Q: This site mixes acidic and basic side chains with hydrophobic patches and exposed backbone. How does a nanobody satisfy them all? The target is a Chryseobacterium secretion system C-terminal sorting domain-containing protein.

Target sequence: MNTVNQTDILIYPNPVKSILNVKNVSKKAKYTIYSAAGQVISSGVILNNKIDVSRLINGLYVIDIDDVQGTAQRKFIKE

Starting nanobody: QVQLVESGGGLVQAGGSLRLSCAASGRTDSIARMGWFRQAPGKERESVAAISIVIGRAHYADSVKGRFTISRDNSKNTVYLQMNSLKPEDTAVYYCAARKRFNYKPLDHYDYWGQGTQVTVSS

This is the structural model for those sequences.
């Protein structure tokens, strides 16, 4: 398995209000957001290095990023 | 809890094929990713292939790309590793592993591991 280095993929801001930026991904990268309870909240393609999280309720989430070169997982706080 | 049971290992001639299966049971709706790892005697365990359960995209180590295929059944409780064009260098114990959707552990951590199945490729 080719895994993208954890330090290469960045998400910001954290905490986030509306738009989660995702740095160092290809245009083919996809994501899945899970709640703290493990429920799938959303998934899709990462367009223009941004994910609209404005409709999430406040709390702790995990984002799984699946790119052609590998995968990464990051935690973020929605406020 | 999730339990993983591998099967399909065995002895095969170089150039041959094998299909490994990993049956998952228990709280399988908590799994984000499943993968195959292998460990040859005297070597560190290495990743072979993985699949994201929700997205379904497969990833492969360079050494097996084009020869191995990871897939899932319709229930998504079983993953397979189709191994074609096998080489003696593929000889190893193959392990199935699964990562939970939410945990605070490092990103390369897999939460559940099978007992392993031996694959031996003779020249």
């Amino acid at each position: 398995m080719n895994t993208v280095n954890q330090t290469d993929i960045l998400i910001y801001p954290n905490p986030v209000k509306s738009i989660l930026n995702v740095k160092n991904v290809s245009k083919k990268a996809k994501y899945t957001i899970y709640s703290a309870a493990g429920q799938v909240i959303s998934s899709g393609v990462i367009l223009n290095n941004k994910i609209d999280v404005s409709r999430l309720i406040n709390g702790l989430y995990v984002i799984d990023i699946d790119d052609v070169q590998g995968t990464a997982q990051r935690k973020f706080i929605k406020e | 809890q999730v339990q993983l049971v591998e099967s399909g290992g065995g002895l095969v001639q170089a150039g041959g094929s094998l299909r490994l299966s990993c049956a998952a049971s228990g709280r399988t709706d908590s799994i984000a990713r499943m993968g195959w790892f292998r460990q040859a005697p005297g070597k560190e365990r290495e990743s072979v292939a993985a699949i994201s359960i929700v997205i379904g995209r497969a990833h492969y180590a360079d050494s097996v790309k084009g020869r191995f295929t990871i897939s899932r059944d319709n229930s998504k409780n079983t993953v397979y590793l189709q191994m074609n064009s096998l080489k003696p260098e593929d000889t190893a114990v193959y392990y199935c592993a699964a990562r939970k959707r939410f945990n605070y552990k490092p990103l390369d951590h897999y939460d559940y591991w099978g007992q392993g199945t031996q694959v031996t490729v003779s020249s």

A: We can weigh each candidate against the reference, the best design so far. All structures and binding outcomes here are computed, not measured. Numbering runs sequentially along each chain. Mutated residues are always the binder's, and the partners they touch are the target's.

Q: Ser52 in CDR2 hydrogen-bonds to the target's Asp66. Is S52N expected to enhance or reduce affinity?

A: Expected to enhance it greatly, so it enters the reference. Asn52 keeps that bond, and the binder's Phe102 picks up Ser35. The amide may be a better-placed donor, though the contacts hardly explain so large a gain.

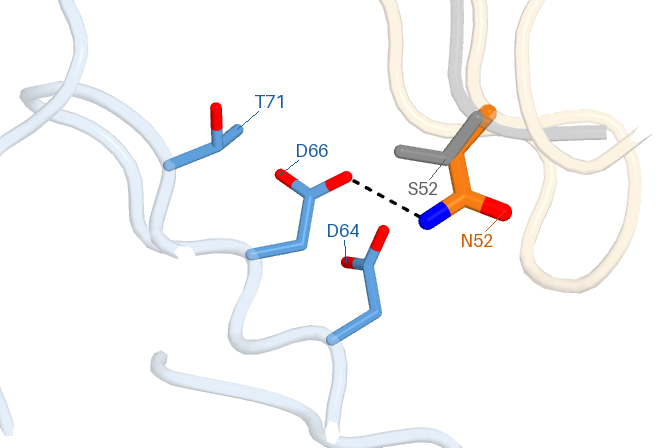
S52N near Asp64, Asp66 and Thr71, with the old side chain gray, the new one orange and target residues blue. Only one of the repeated predictions is pictured each time, with dashes for its possible hydrogen bonds; the text follows the consensus of the predictions, so the two can differ.

Q: Arg101 in CDR3 rests on Tyr34 and Gly38, hydrogen-bonding to the latter's backbone. How does R101K alter predicted recognition?

A: Recognition worsens in the model, so arginine stays. Lysine keeps only Tyr34, suggesting that the guanidinium's bond to Gly38 matters beyond its charge.

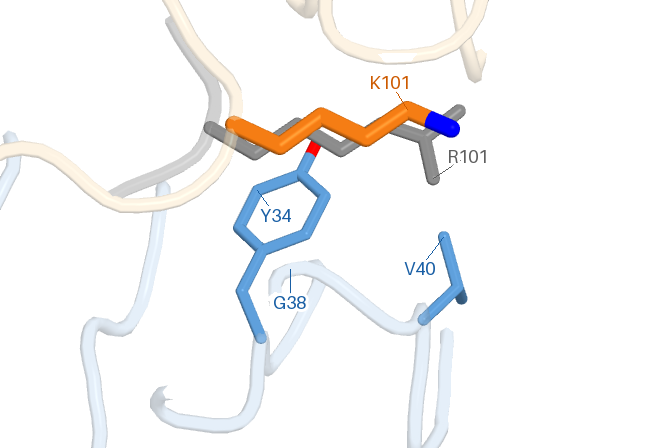
R101K beside target Tyr34, Gly38 and Val40.

Q: Ala50 in CDR2 has no steady partner. What impact would A50N have on binding?

A: Negligible, by prediction, and it is not kept. Asn50 grazes Thr3, probably too lightly to matter, while the binder's Arg57 trades its Asp66 salt bridge for contact with Asp67.

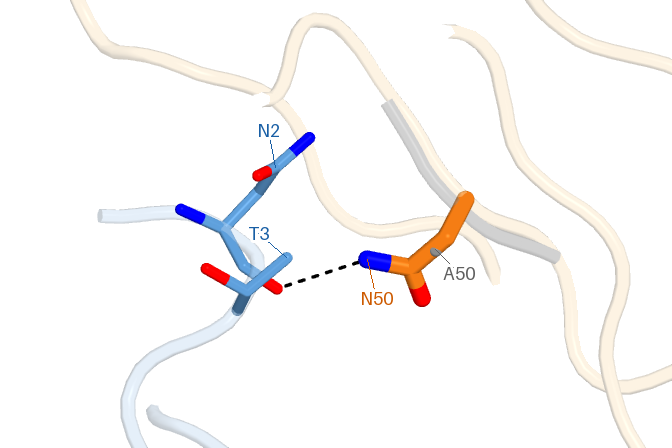
A50N near target Asn2 and Thr3.

Q: Arg33 in CDR1 forms salt bridges with Asp64 and Asp66 and touches Thr71. Where does R33P stand?

A: Far behind the reference in predicted binding, with no reliable placement on the target. Proline cannot pair with the acids and may also distort the loop.

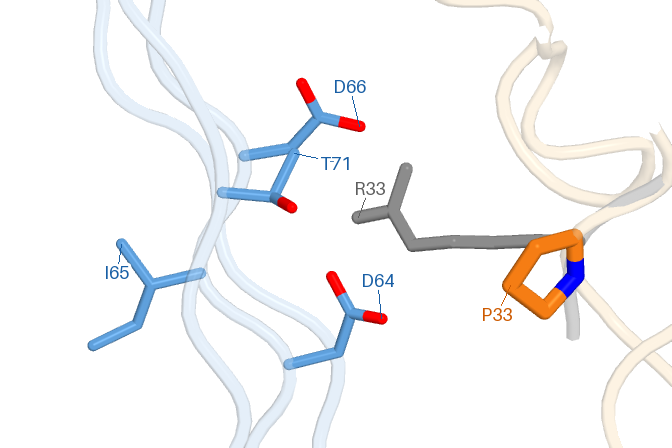
R33P laid onto the earlier pose, near target Asp64, Asp66 and Thr71.

Q: Ile55 in CDR2 lies against Lys30 and Asp66. Does I55N gain or lose predicted affinity?

A: It is predicted to lose affinity. Asn55 retains only Lys30, and the binder's Arg57 loses its salt bridge. A hydrophobic side chain probably suits the lysine's hydrocarbon stem better.

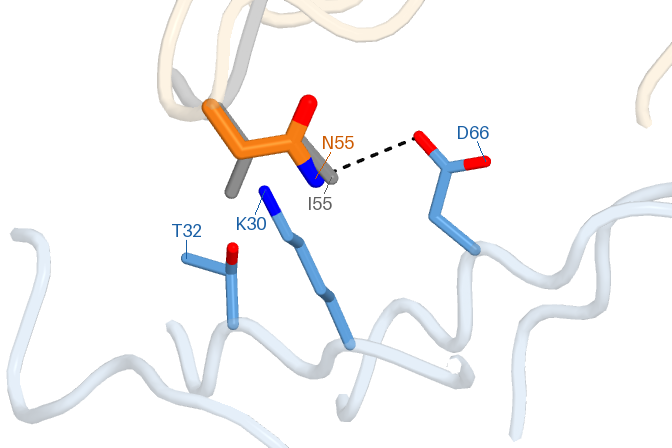
I55N beside target Lys30, Thr32 and Asp66.

Q: In CDR2, Val54 covers Thr32 and Tyr34, Ile55 meets Lys30 and Asp66, and Arg57 bonds to the Lys28 and Asp66 backbones while pairing with Asp66's charge. Is V54Q/I55L/R57K a better binder than the reference?

A: No, it is predicted to be much poorer, and its position becomes uncertain. Disturbed packing or lost hydrogen bonds could be responsible, but no single mutation can be blamed.

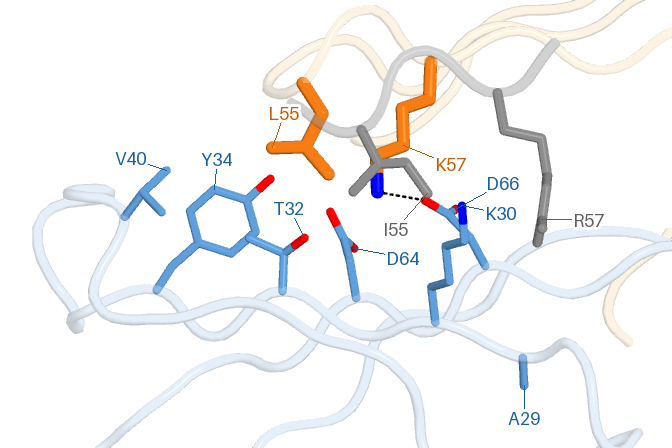
I55L and R57K near target Lys30, Thr32, Tyr34 and Asp66.

Q: Tyr104 in CDR3 leans on Lys75. Should Y104F enhance or reduce affinity?

A: It is expected to enhance it, and is carried forward. Phe104 keeps Lys75 and adds Leu60 and Val62. In this setting, losing the hydroxyl seems to let the ring reach that hydrophobic patch.

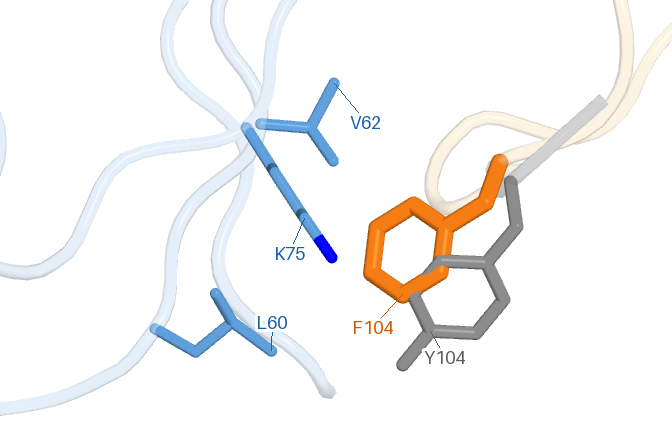
Y104F beside target Leu60, Val62 and Lys75.

Q: Arg57 hydrogen-bonds to the Lys28 and Asp66 backbones and touches Asp66 and Asp67. What does R57N do to recognition?

A: Predicted recognition worsens. Asn57 merely rests against Asp66, so the likely cost is hydrogen bonds lost without replacement.

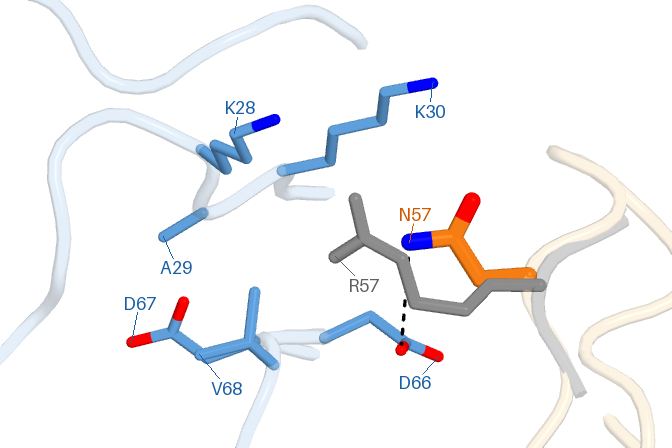
R57N near target Lys28, Asp66 and Asp67.

Q: Leu107 in CDR3 contacts Asn5, Thr71 and Gln73. How would you describe the impact of L107S on binding?

A: Positive, the predictions say, and it joins the reference. Ser107 hydrogen-bonds to Asn5 and the Gln73 backbone and touches Ala72, while the binder's Arg99 reaches Gln73. A small hydroxyl apparently suits this polar spot better than leucine's bulk.

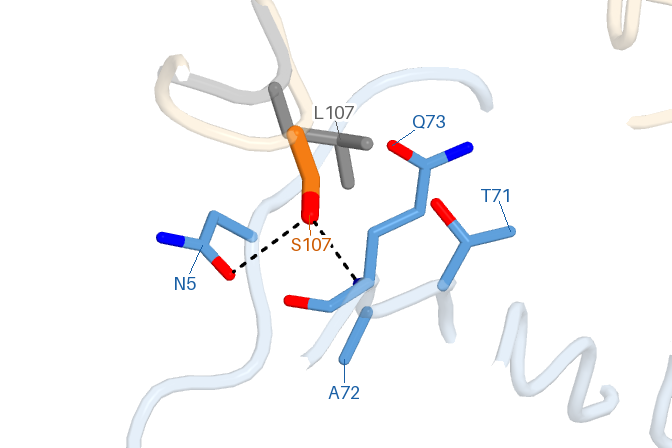
L107S among target Asn5, Thr71, Ala72 and Gln73.

Q: His59 in CDR2 hydrogen-bonds to Asp66 and the Asp67 backbone, and nestles against Val68, Gly70 and Thr71. Where does H59L stand?

A: Far behind the reference in predicted binding. The nanobody sits differently, with Leu59 touching Asp66, Asp67 and Val68. Packing evidently cannot replace the imidazole's hydrogen bonds.

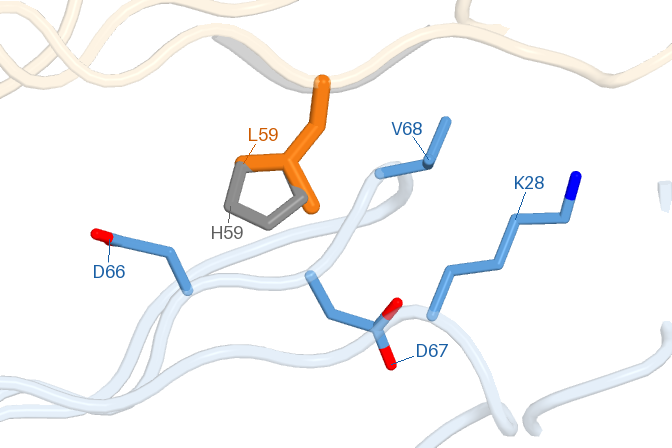
H59L near target Asp66, Asp67 and Val68, with the old binder laid onto the new pose.

Q: Arg33 still bridges Asp64 and Asp66 and touches Thr71. Does R33K gain or lose affinity?

A: It loses predicted affinity. Lys33 just brushes Thr71, and the salt bridges vanish. Spanning these acids probably takes arginine's reach and broad guanidinium.

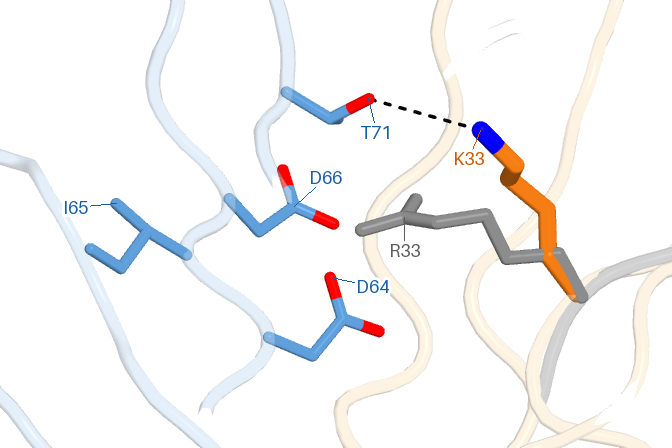
R33K near target Asp64, Asp66 and Thr71.

Q: His59 retains its bonds to Asp66 and Asp67 and its packing around Val68. Is H59S the better binder?

A: No, it is modelled as far poorer. Ser59 finds no lasting partner, and the binder's Ser107 loses its Gln73 bond. Serine is polar but presumably too short.

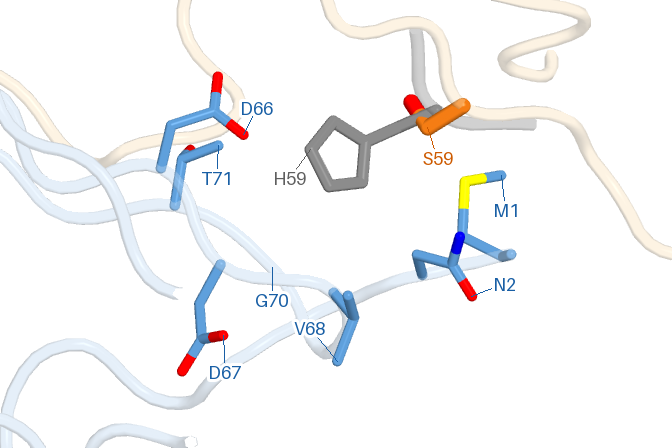
H59S near target Asp66, Asp67, Val68 and Thr71.

Q: Ile55 rests on Lys30. In CDR3, Lys100 grazes Gln73, and Asn103 grazes Val62 and Gln73. Is I55L/K100L/N103S expected to enhance or reduce affinity?

A: Expected to enhance it, and all three are kept. Leu55 stays on Lys30, while the backbones of Leu100 and Ser103 hydrogen-bond to Gln73 and Lys75, respectively. CDR3 may fit the target's strand better, but the credit belongs to the set.

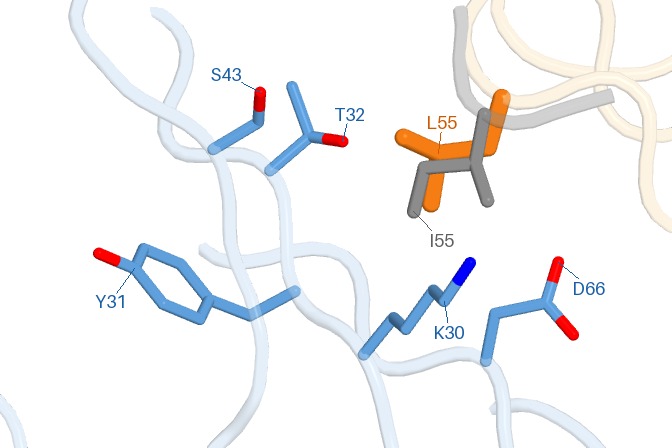
I55L near target Lys30, Thr32 and Asp66.

Q: Asn52 hydrogen-bonds to Asp66. How does N52D alter recognition?

A: Predicted recognition worsens sharply, and no convincing pose emerges. Aspartate likely fails by replacing a donor with negative charge beside the target's Asp64 and Asp66.

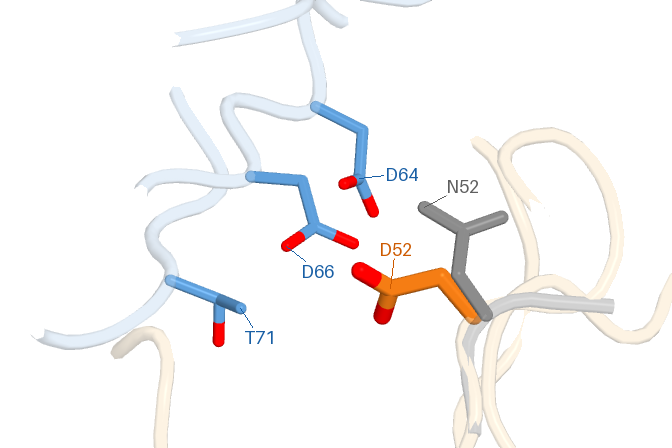
N52D laid onto the earlier pose, near target Asp64, Asp66 and Thr71.

Q: Tyr110 in CDR3 has no consistent contact. What is the impact of Y110I on binding?

A: Predicted to be negligible, so tyrosine stays. Ile110 reaches Met1, but a contact at the chain's tip probably offers little.

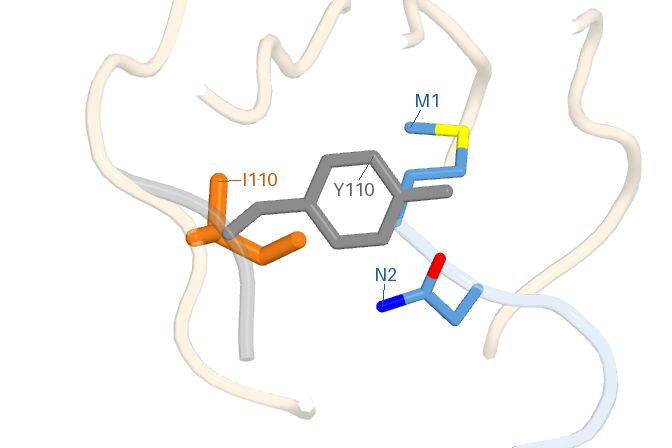
Y110I near target Met1 and Asn2.

Q: Phe104 now has no steady partner. Where does the reversion F104Y stand?

A: Level with the reference in predicted binding, so phenylalanine remains. Tyr104 has no partner either. The hydroxyl seems immaterial once the ring is off the hydrophobic patch.

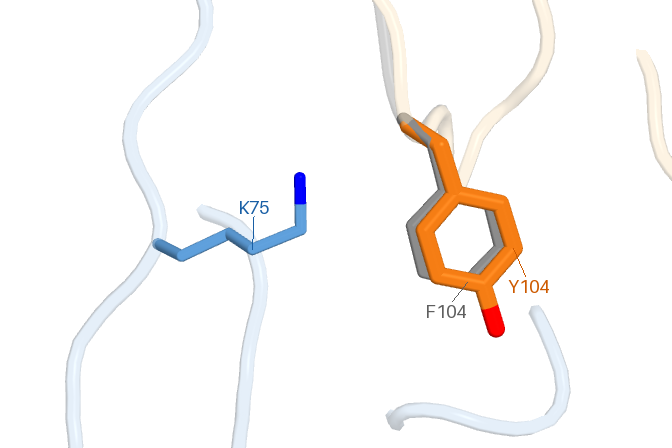
F104Y near target Lys75.

Q: Arg57 still bonds to the Lys28 and Asp66 backbones, and now presses against the like-charged Lys30. Does R57N gain or lose affinity here?

A: Neither; predicted affinity is about unchanged, and arginine stays. This time Asn57 hydrogen-bonds to Asp66. That bond, with relief from charge repulsion, may offset the losses.

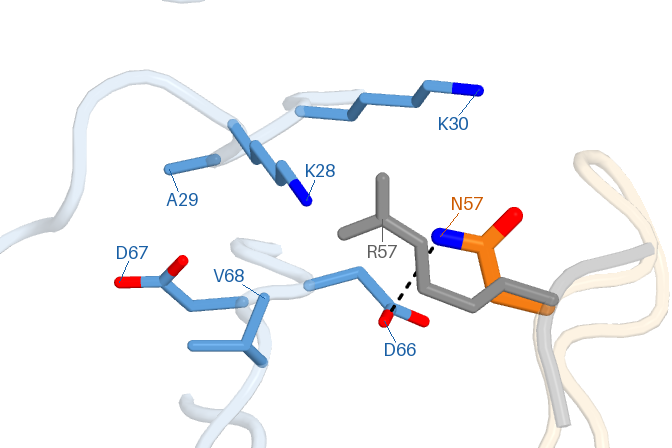
R57N near target Lys28, Lys30 and Asp66.

Q: Arg101 still lies on Tyr34 and Gly38, bonded to the Gly38 backbone. Is R101M a better binder than the reference?

A: No, it is predicted to be poorer. Met101 touches Tyr34, Gly38 and Val62, and its backbone bonds to Gln73, but the pose shifts and the binder's His59 loses its Asp67 bond. As with lysine, the missing Gly38 hydrogen bond is a plausible cause.

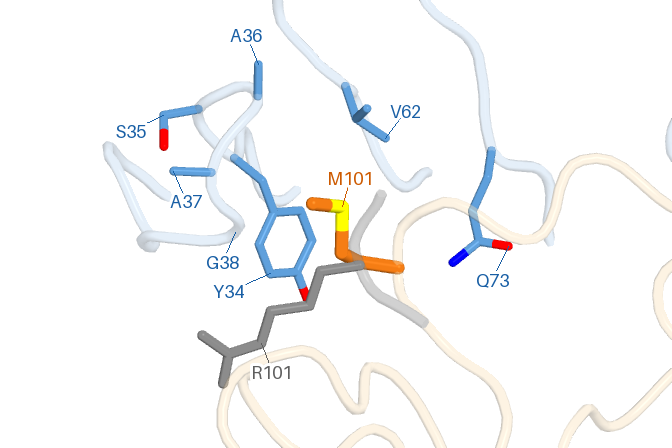
R101M among target Tyr34, Gly38, Val62 and Gln73.

Q: Which design comes out best overall?

A: The one carrying S52N/I55L/K100L/N103S/Y104F/L107S. It is predicted to bind far better than the start, with a confidently modelled interface.

Final nanobody: QVQLVESGGGLVQAGGSLRLSCAASGRTDSIARMGWFRQAPGKERESVAAINIVLGRAHYADSVKGRFTISRDNSKNTVYLQMNSLKPEDTAVYYCAARLRFSFKPSDHYDYWGQGTQVTVSS

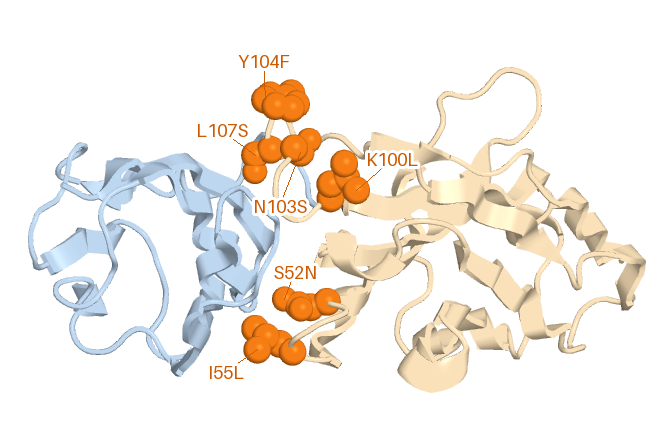
The final complex, with the target pale blue, the binder pale orange and the side chains that differ from the start as orange spheres.

Q: What does this target want from a binder?

A: Above all, the predictions favor well-placed donors around its Asp64 and Asp66: the binder's Arg33 for salt bridges, neutral Asn52, and His59 for hydrogen bonding with packing. Binder position 57 is more context-dependent, with asparagine matching arginine only where it hydrogen-bonds to Asp66.

They also favor a hydrophobic residue at 55 against the target's Lys30, Arg101 against Tyr34 and Gly38, and a small polar residue at 107 near Gln73. CDR3 backbone bonds to Gln73 and Lys75 complete the modelled interface, along with the binder's Phe102 on Ala36, Leu60 and Val62, though that residue is never varied. Phenylalanine at 104 appears to help only when it reaches the same patch.

The predictions argue against negative charge at 52, proline at 33, leucine or serine at 59, and treating lysine as a stand-in for arginine at 33 or 101. Added contacts near the target's N-terminus bring no expected benefit.